Mutating a minibinder against Hermetia illucens phospholipase A2

A leucine sits beside an isoleucine in a short loop between strand residues of phospholipase A2 from Hermetia illucens. It marks one end of a largely hydrophobic site that continues across a helix to a group of proline-bearing loops. The binder is a 72-residue minibinder that lays two helices against this surface. All structures and binding outcomes here come from computation, and none has been measured.

The target sequence is MSSQDWWLILLVLTLNSFCQGNQVLDVTHDVSTSDVKEVDRASLTVPGTKWCGPGNTASGPNDLGVYMETDKCCRAHDNCDNIPSGESKHGLTNNDPFTVLHCDCDKAFYDCLMASKDKVAPVIGENYFLLRSRCYREDYPIKECQEYEKLLIFRRCVKYEVDNSGSKQYQWFNLPFYSDKPFPNYTSRRRFAGDMNTIDDSPANED

The starting binder is DDDDDDDSEAFFKLNLAMVRFFKGFATTMEAIIEQLDDKDDEESKELKELIEEIAKAMYEAIKEIIIEAFNQ

Modelled complex:
Amino acid sequence: MSSQDWWLILLVLTLNSFCQGNQVLDVTHDVSTSDVKEVDRASLTVPGTKWCGPGNTASGPNDLGVYMETDKCCRAHDNCDNIPSGESKHGLTNNDPFTVLHCDCDKAFYDCLMASKDKVAPVIGENYFLLRSRCYREDYPIKECQEYEKLLIFRRCVKYEVDNSGSKQYQWFNLPFYSDKPFPNYTSRRRFAGDMNTIDDSPANED
Amino acid sequence: DDDDDDDSEAFFKLNLAMVRFFKGFATTMEAIIEQLDDKDDEESKELKELIEEIAKAMYEAIKEIIIEAFNQ
Repeated sequence: MSSQDWWLILLVLTLNSFCQGNQVLDVTHDVSTSDVKEVDRASLTVPGTKWCGPGNTASGPNDLGVYMETDKCCRAHDNCDNIPSGESKHGLTNNDPFTVLHCDCDKAFYDCLMASKDKVAPVIGENYFLLRSRCYREDYPIKECQEYEKLLIFRRCVKYEVDNSGSKQYQWFNLPFYSDKPFPNYTSRRRFAGDMNTIDDSPANED
Repeated sequence: DDDDDDDSEAFFKLNLAMVRFFKGFATTMEAIIEQLDDKDDEESKELKELIEEIAKAMYEAIKEIIIEAFNQ
């Protein structure tokens, strides 16, 4: 049996499980397949949180789940400037199946989850940043991407070249994949020497 | 309240497993695609396209499961 046969067999088994709904859950069978209606109502937030989900289950703004550090991250994230799926704002139209947030909020969320010691934080982070590929902010017009982070066919720009001579505008930026690396500073340095004479990303030896 | 924690814990672990499995799959497939690019023949191009179609389908399936769980 070739090595291609092994990974194809694994892929088929996992896709079959996902496509048939909760067939892989037949090992546990009791969780998400028993009564979809009840699971739907009970699954509004990640277990142990009140704010980590499409809405919240909190009884008020100070109500936090047992994973308090992470839940604070989600509470703050829920209050950010956003563009719901199918809506337009700032001259942008969100055609994604998810609400898209301002980039400062997603950066704060990333950093907040990275600092959390709760066991759920990396799960939430890996889930969010795998499935959410972009945010928006006002900045100089993007000319091109200088550097990509890749995951197979999926690419995320982590460094942009901008046109400093243009007017700032709202536009889309990629989000990183979740990792132990810092959230990227993806605004490029100078393209024409002298335009940004205060910032030089070269090592210190030049001066 | 009662035993929601057990059901939620299992869903949480499944979600983690799906996302981490996909990231591992993607990393492994990248290595395979690099070897296929070296060959540059029709069979290698067809296998590369198949891998990419499977990865896209798998990613969309994971999104759909998680969207249904969070957006209901």

That leucine is the target's L152. Each design is made from, and compared with, the best one so far, called the current lead. Mutations are always in the binder.

Is S8->N, in the first helix, bad news for binding? It is predicted to be neither good nor bad. Serine has no steady contact with the target, while asparagine rests against the target's L44 in a shifted pose. A small polar side chain probably gains little from meeting a leucine, and the starting design remains the lead.

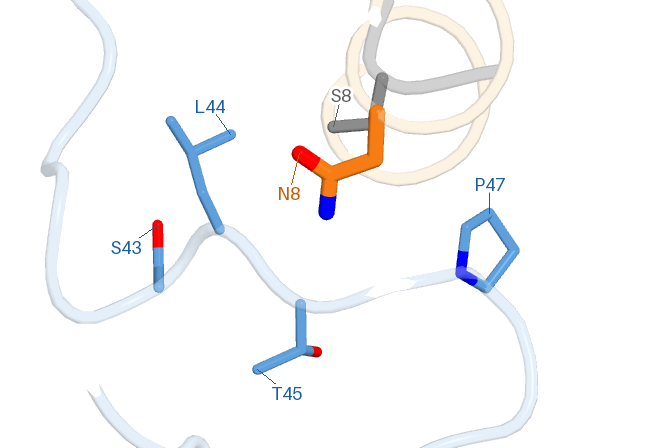
S8->N near target S43, L44, T45 and P47, with the old binder laid onto the new pose, the old side chain gray, the new one orange and target residues blue. Dashes in these pictures mark polar contacts in a single prediction; a bond that most other predictions lack is treated as absent in the text.

After K23->F, in the first helix, how well does the binder bind? Probably less well than before. The lysine donates a hydrogen bond to the backbone of the target's Y178, and with phenylalanine the complex has no reliable modelled pose. A ring with no polar group may be a poor substitute here, though that is only an inference. Lysine stays.

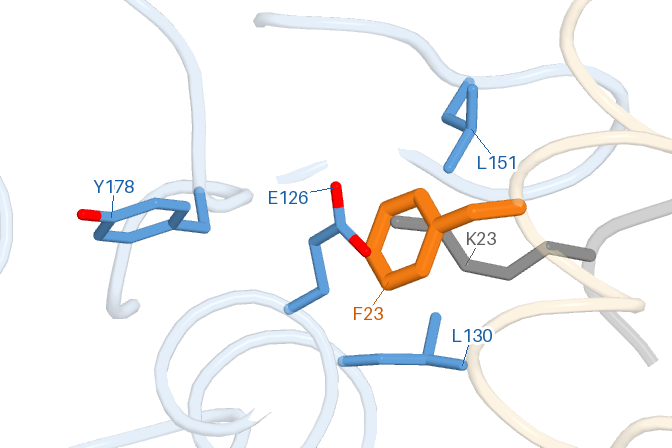
K23->F with target E126, L130, L151 and Y178.

Would you expect D4->E and F12->W together to loosen the binder's hold? They are predicted to tighten it. Neither acid at position 4 has a steady partner. In the first helix, F12 lies against the target's V46, whereas tryptophan covers V46 and P47 and hydrogen-bonds to the backbone of L44. As the pose shifts, binder S8 bonds to the backbone of target T45, binder I62 meets target L131, and binder I66 meets target F98.

Tryptophan offers both a broad ring and an NH donor, which suits a loop with nonpolar side chains and available backbone. It is the likelier cause, although the two mutations are not separated. Both enter the new lead.

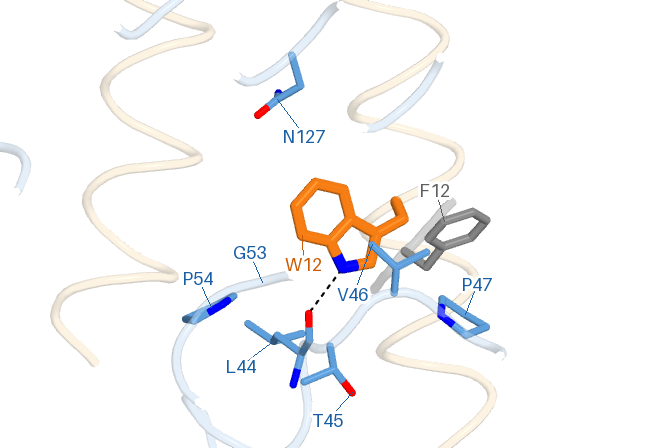
F12->W with target L44, T45, V46, P47, G53, P54 and N127.

Is binding impaired by A26->G, in the first helix? Yes, the prediction is that it suffers. Alanine's methyl group sits against the target's L151 and L152, and the glycine design finds no dependable pose. Glycine removes that methyl and also tends to destabilize helices, so either effect could be responsible. The lead keeps alanine.

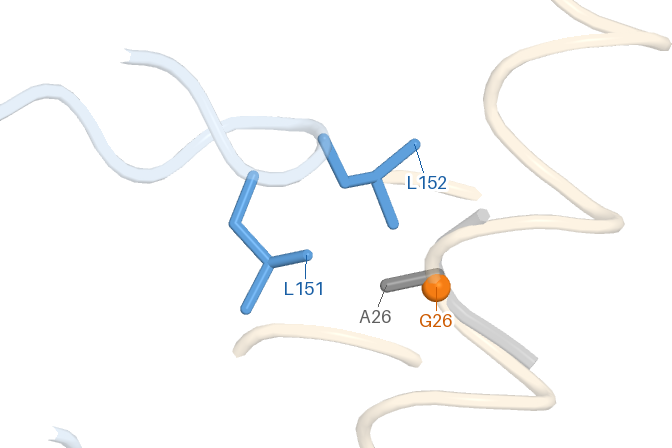
A26->G beside target L151 and L152, with the variant laid onto the earlier design's pose.

How does E30->I, one turn further along, compare with the current lead? It probably underperforms. The glutamate both leans on the target's L152 and hydrogen-bonds to its backbone, while isoleucine leaves the placement of the binder uncertain. A hydrophobic residue may look natural next to leucine, but its side chain cannot make that bond, which plausibly helps fix the helix against the loop. The mutation is dropped.

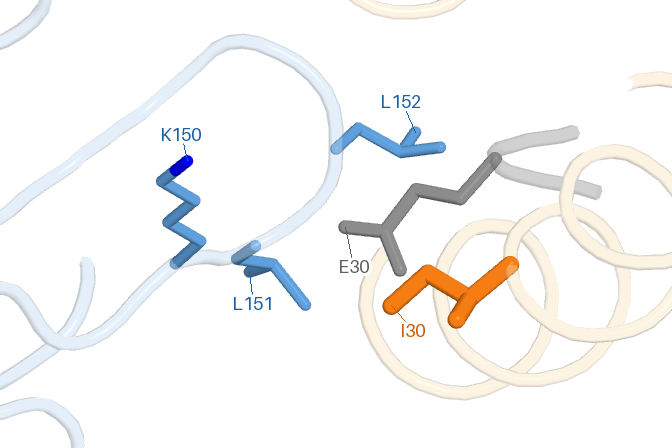
E30->I with target K150, L151 and L152.

Does E52->K, in the second helix, spell trouble for binding? Yes, it is predicted to. Both side chains lie against the target's I153, so the local contact does not explain the result. The pose moves, however, and binder V19 loses target E126 while binder Y59 and I62 lose target L131. The charge reversal may be disturbing the fit at a distance, and glutamate is retained.

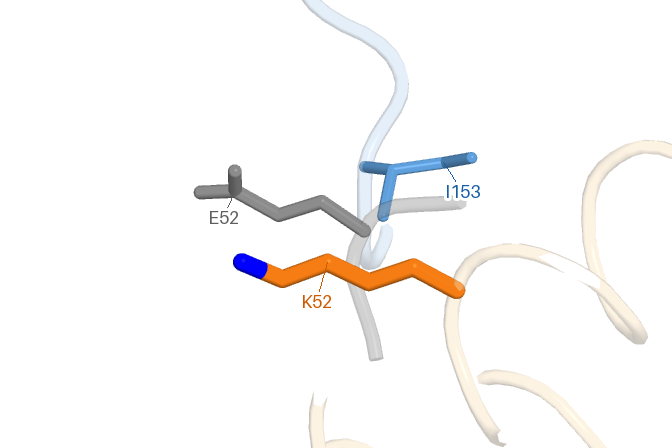
E52->K beside target I153.

How well does the binder bind after L16->E, in the first helix? Probably about as well as before. Glutamate rests on the target's V123 just as leucine does. In the adjusted pose, binder K23 gains packing and a salt bridge with target E126, while binder I62 loses target L131. These changes may offset one another, or leucine may contribute little to begin with. The lead is unchanged.

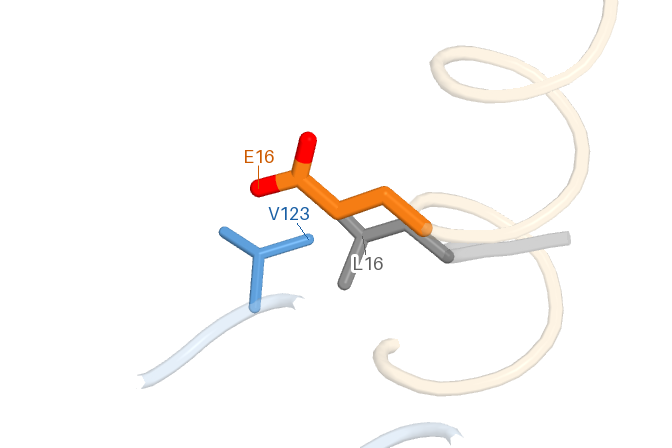
L16->E beside target V123.

Would you expect K63->Y with F70->M, both in the second helix, to loosen the hold? Yes, the modelled hold is weaker. Tyrosine keeps the lysine's contact with target F98 and adds L131. F70 lies on the target's G53 and P54 and makes a backbone hydrogen bond to R41, whereas methionine only grazes P54. The pose shifts, bringing binder F22 to target L151 and binder K23 to the backbone of target Y178. The thinner contact at position 70 could matter, but this design cannot assign the loss to either mutation. Neither is kept.

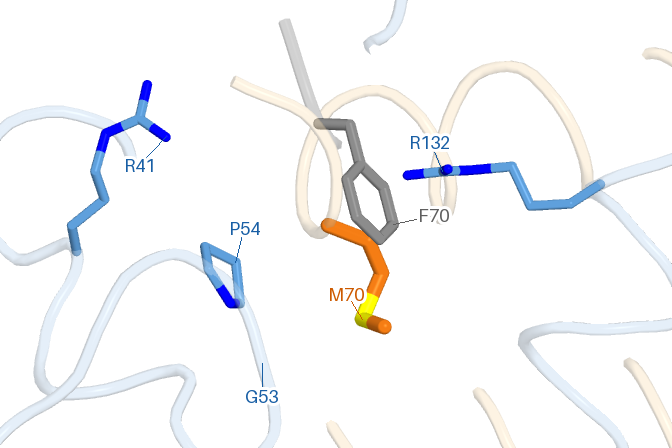
F70->M with target R41, G53, P54 and R132.

Is binding impaired by L16->F? Not at all; it is predicted to improve. Where leucine reaches only the target's V123, phenylalanine spans V46, V123, I124 and N127, linking a loop to a helix. The pose shifts and binder F70 loses its backbone bond to target R41. Since glutamate and leucine touch the same lone valine and fare alike, the ring's wider reach is the probable advantage. This design becomes the lead.

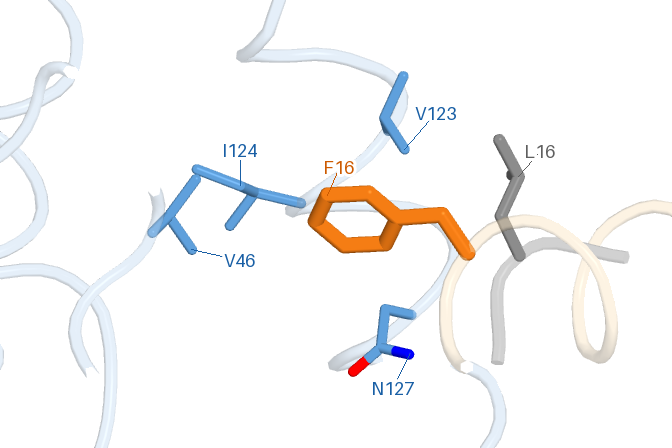
L16->F with target V46, V123, I124 and N127.

How does E68->D, in the second helix, measure up to the current lead? It probably matches it. The pose moves, but neither side chain has a lasting contact with the target. Shortening an acid that has no partner would be expected to matter little, and the lead keeps glutamate.

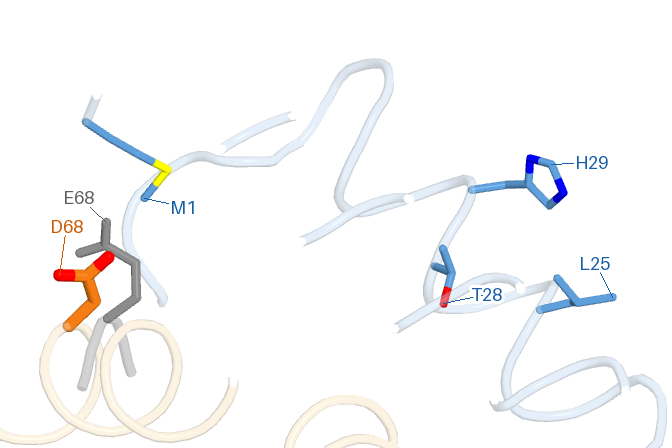
E68->D with target M1, L25, T28 and H29.

Are R20->K and I33->R, in the first helix, bad news for binding? Yes, according to the prediction. R20 forms a salt bridge with the target's E126, but lysine holds no steady contact despite having the same charge. I33 only brushes the target's L152, while the new arginine lies against it and bonds to its backbone. In this altered pose, binder E30 loses its own bond to that backbone and its contact with target L151. The new bond seems not to repay these losses, though the blame cannot be divided. Both mutations are set aside.

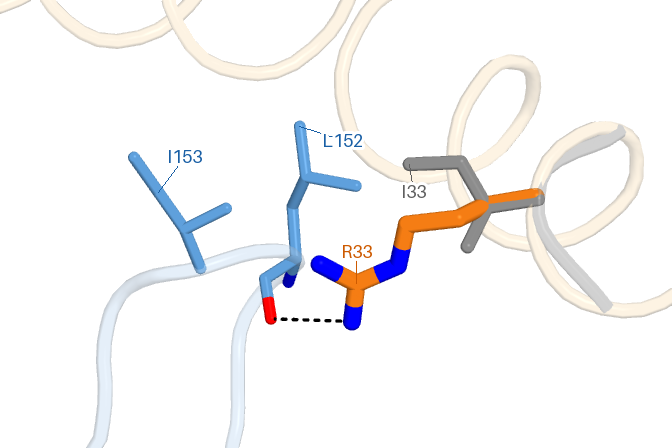
I33->R beside target L152 and I153, with the old binder laid onto the new pose.

With F25->M in the first helix and A69->G in the second, how well does the binder bind? Probably less well. F25 skims the target's L152, and methionine skims its N16 instead. A69 lightly touches target R41 and L44, and glycine only L44. The binder resettles, with its W12 gaining target T45 and G53, but its E30, I62 and F70 losing target L151, L131 and G53 respectively. Because the mutated residues make such slight contact, the cost may lie in the binder's own packing or helix stability. The lead stands.

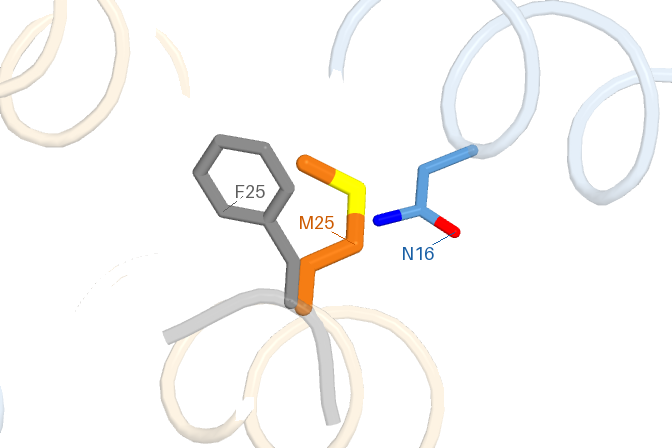
F25->M near target N16, with the old binder laid onto the new pose.

Would you expect E64->M, in the second helix, to loosen the hold? No, the predicted hold is about the same. Glutamate has no regular partner, and methionine just reaches the target's F18, which binder A61 also meets after a shift in pose. Such glancing contact apparently adds little, and the mutation is not carried forward.

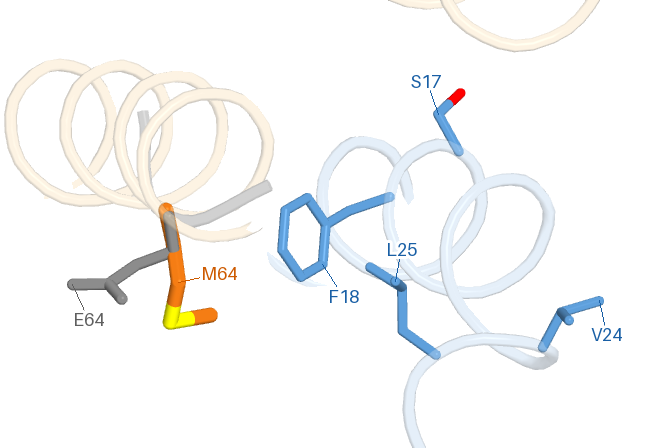
E64->M with target S17, F18, V24 and L25.

Is binding impaired by F70->M on its own? No, it is predicted to be enhanced. The ring's packing on the target's G53 and P54 gives way to light touches on R41, L44, P54 and F98. The pose changes, and binder W12 gains packing on target L44, T45 and G53, while binder I62 loses target L131. Flexible methionine may let the tryptophan settle more fully into its loop.

The earlier loss with this mutation could therefore reflect K63->Y, but that design also lacked F16, and its parent had a backbone bond at F70 that the current lead has already given up. The benefit may depend on context. M70 joins the lead.

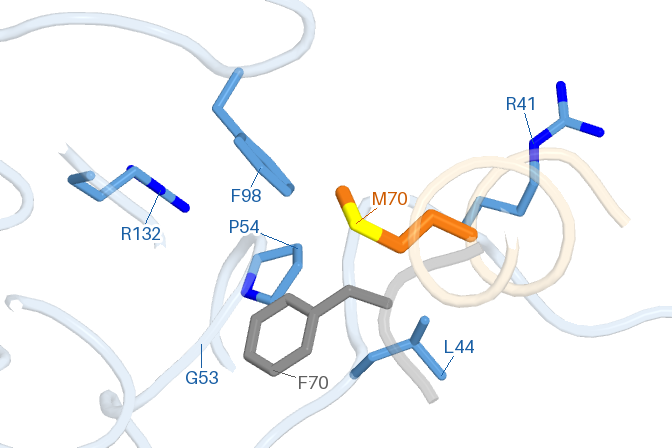
F70->M with target R41, L44, G53, P54, F98 and R132.

How do K23->Y and I66->Y together compare with the current lead? They probably outperform it. K23 now lies against the target's E126 and L130, and tyrosine extends this to L151. In the second helix, Y66 keeps the isoleucine's contacts with target F98 and L131 and adds P54. With the shift in pose, binder W12 bonds to the backbone of target T45, binder R20 packs against target E126, and binder F25 against target L152. Binder W12, F16 and V19 lose target G53, N127 and L131 respectively.

Each ring spans more nonpolar surface, but neither can take sole credit. The contrast with K23->F might reflect tyrosine's hydroxyl, the changed background or help from Y66; it does show that a ring can be accommodated at position 23. Both tyrosines are kept.

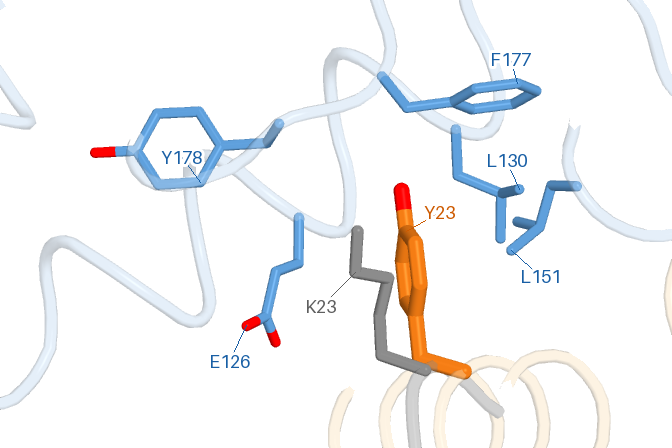
K23->Y with target E126, L130, L151, F177 and Y178.

Do K13->I and V19->A, in the first helix, bode ill for binding? Yes, weaker binding is predicted. Isoleucine keeps the lysine's contact with target T28 and adds target L25. Valine fits against the target's E126, N127 and L130, while alanine scarcely reaches the last two. Binder N15 also loses its hydrogen bond to target N127, although binder E4 gains target R41 and binder W12 gains target G53 and P54. Lost filling against the target helix is a plausible cause, but the pair is not separated. Neither mutation is adopted.

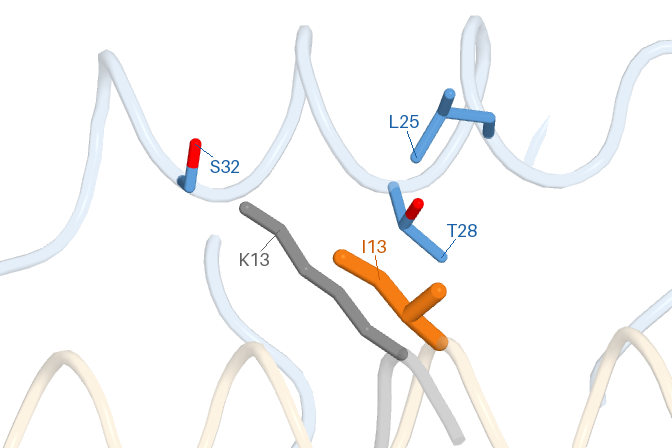
K13->I with target L25, T28 and S32.

The best design overall carries D4->E, F12->W, L16->F, K23->Y, I66->Y and F70->M. It is predicted to bind far better than the start, with a confidently modelled interface.

Its sequence is DDDEDDDSEAFWKLNFAMVRFFYGFATTMEAIIEQLDDKDDEESKELKELIEEIAKAMYEAIKEIYIEAMNQ

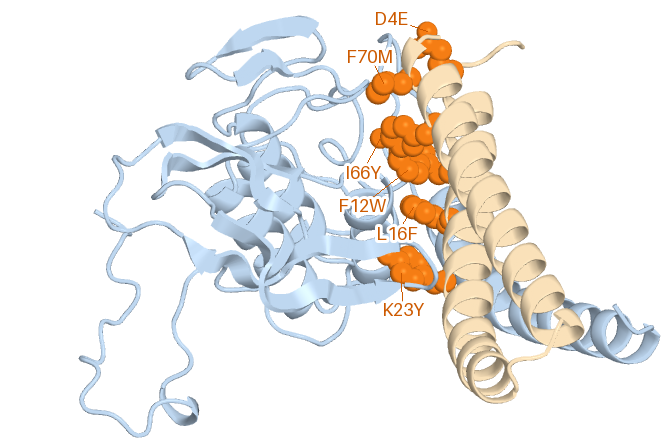
The whole final complex, with the target pale blue, the binder pale orange and the side chains that differ from the start as orange spheres.

The predictions favor a binder that covers this target's hydrophobic patches with broad rings while keeping a few polar anchors. At the target's L44 to P47 loop they favor tryptophan at binder position 12, offering both packing and backbone bonding, with phenylalanine at 16 bridging to target V123 and I124. Along that target helix, the favored design retains binder N15 for target N127, binder R20 for target E126, and the nonpolar bulk of binder V19, F22 and Y59 for target L130.

Around the target's L151 to I153, the predictions favor alanine at binder position 26 and glutamate at 30 and 52. They also favor paired tyrosines at 23 and 66, reaching target L151 and P54 respectively, and, in this setting, flexible methionine at 70. They disfavor the glycine substitutions tried, removing the hydrogen bond at 30, reversing the charge at 52, and combinations that shrink V19 or give up the R20 salt bridge. Changes at the fringe, such as those at binder positions 64 and 68, are predicted to do little.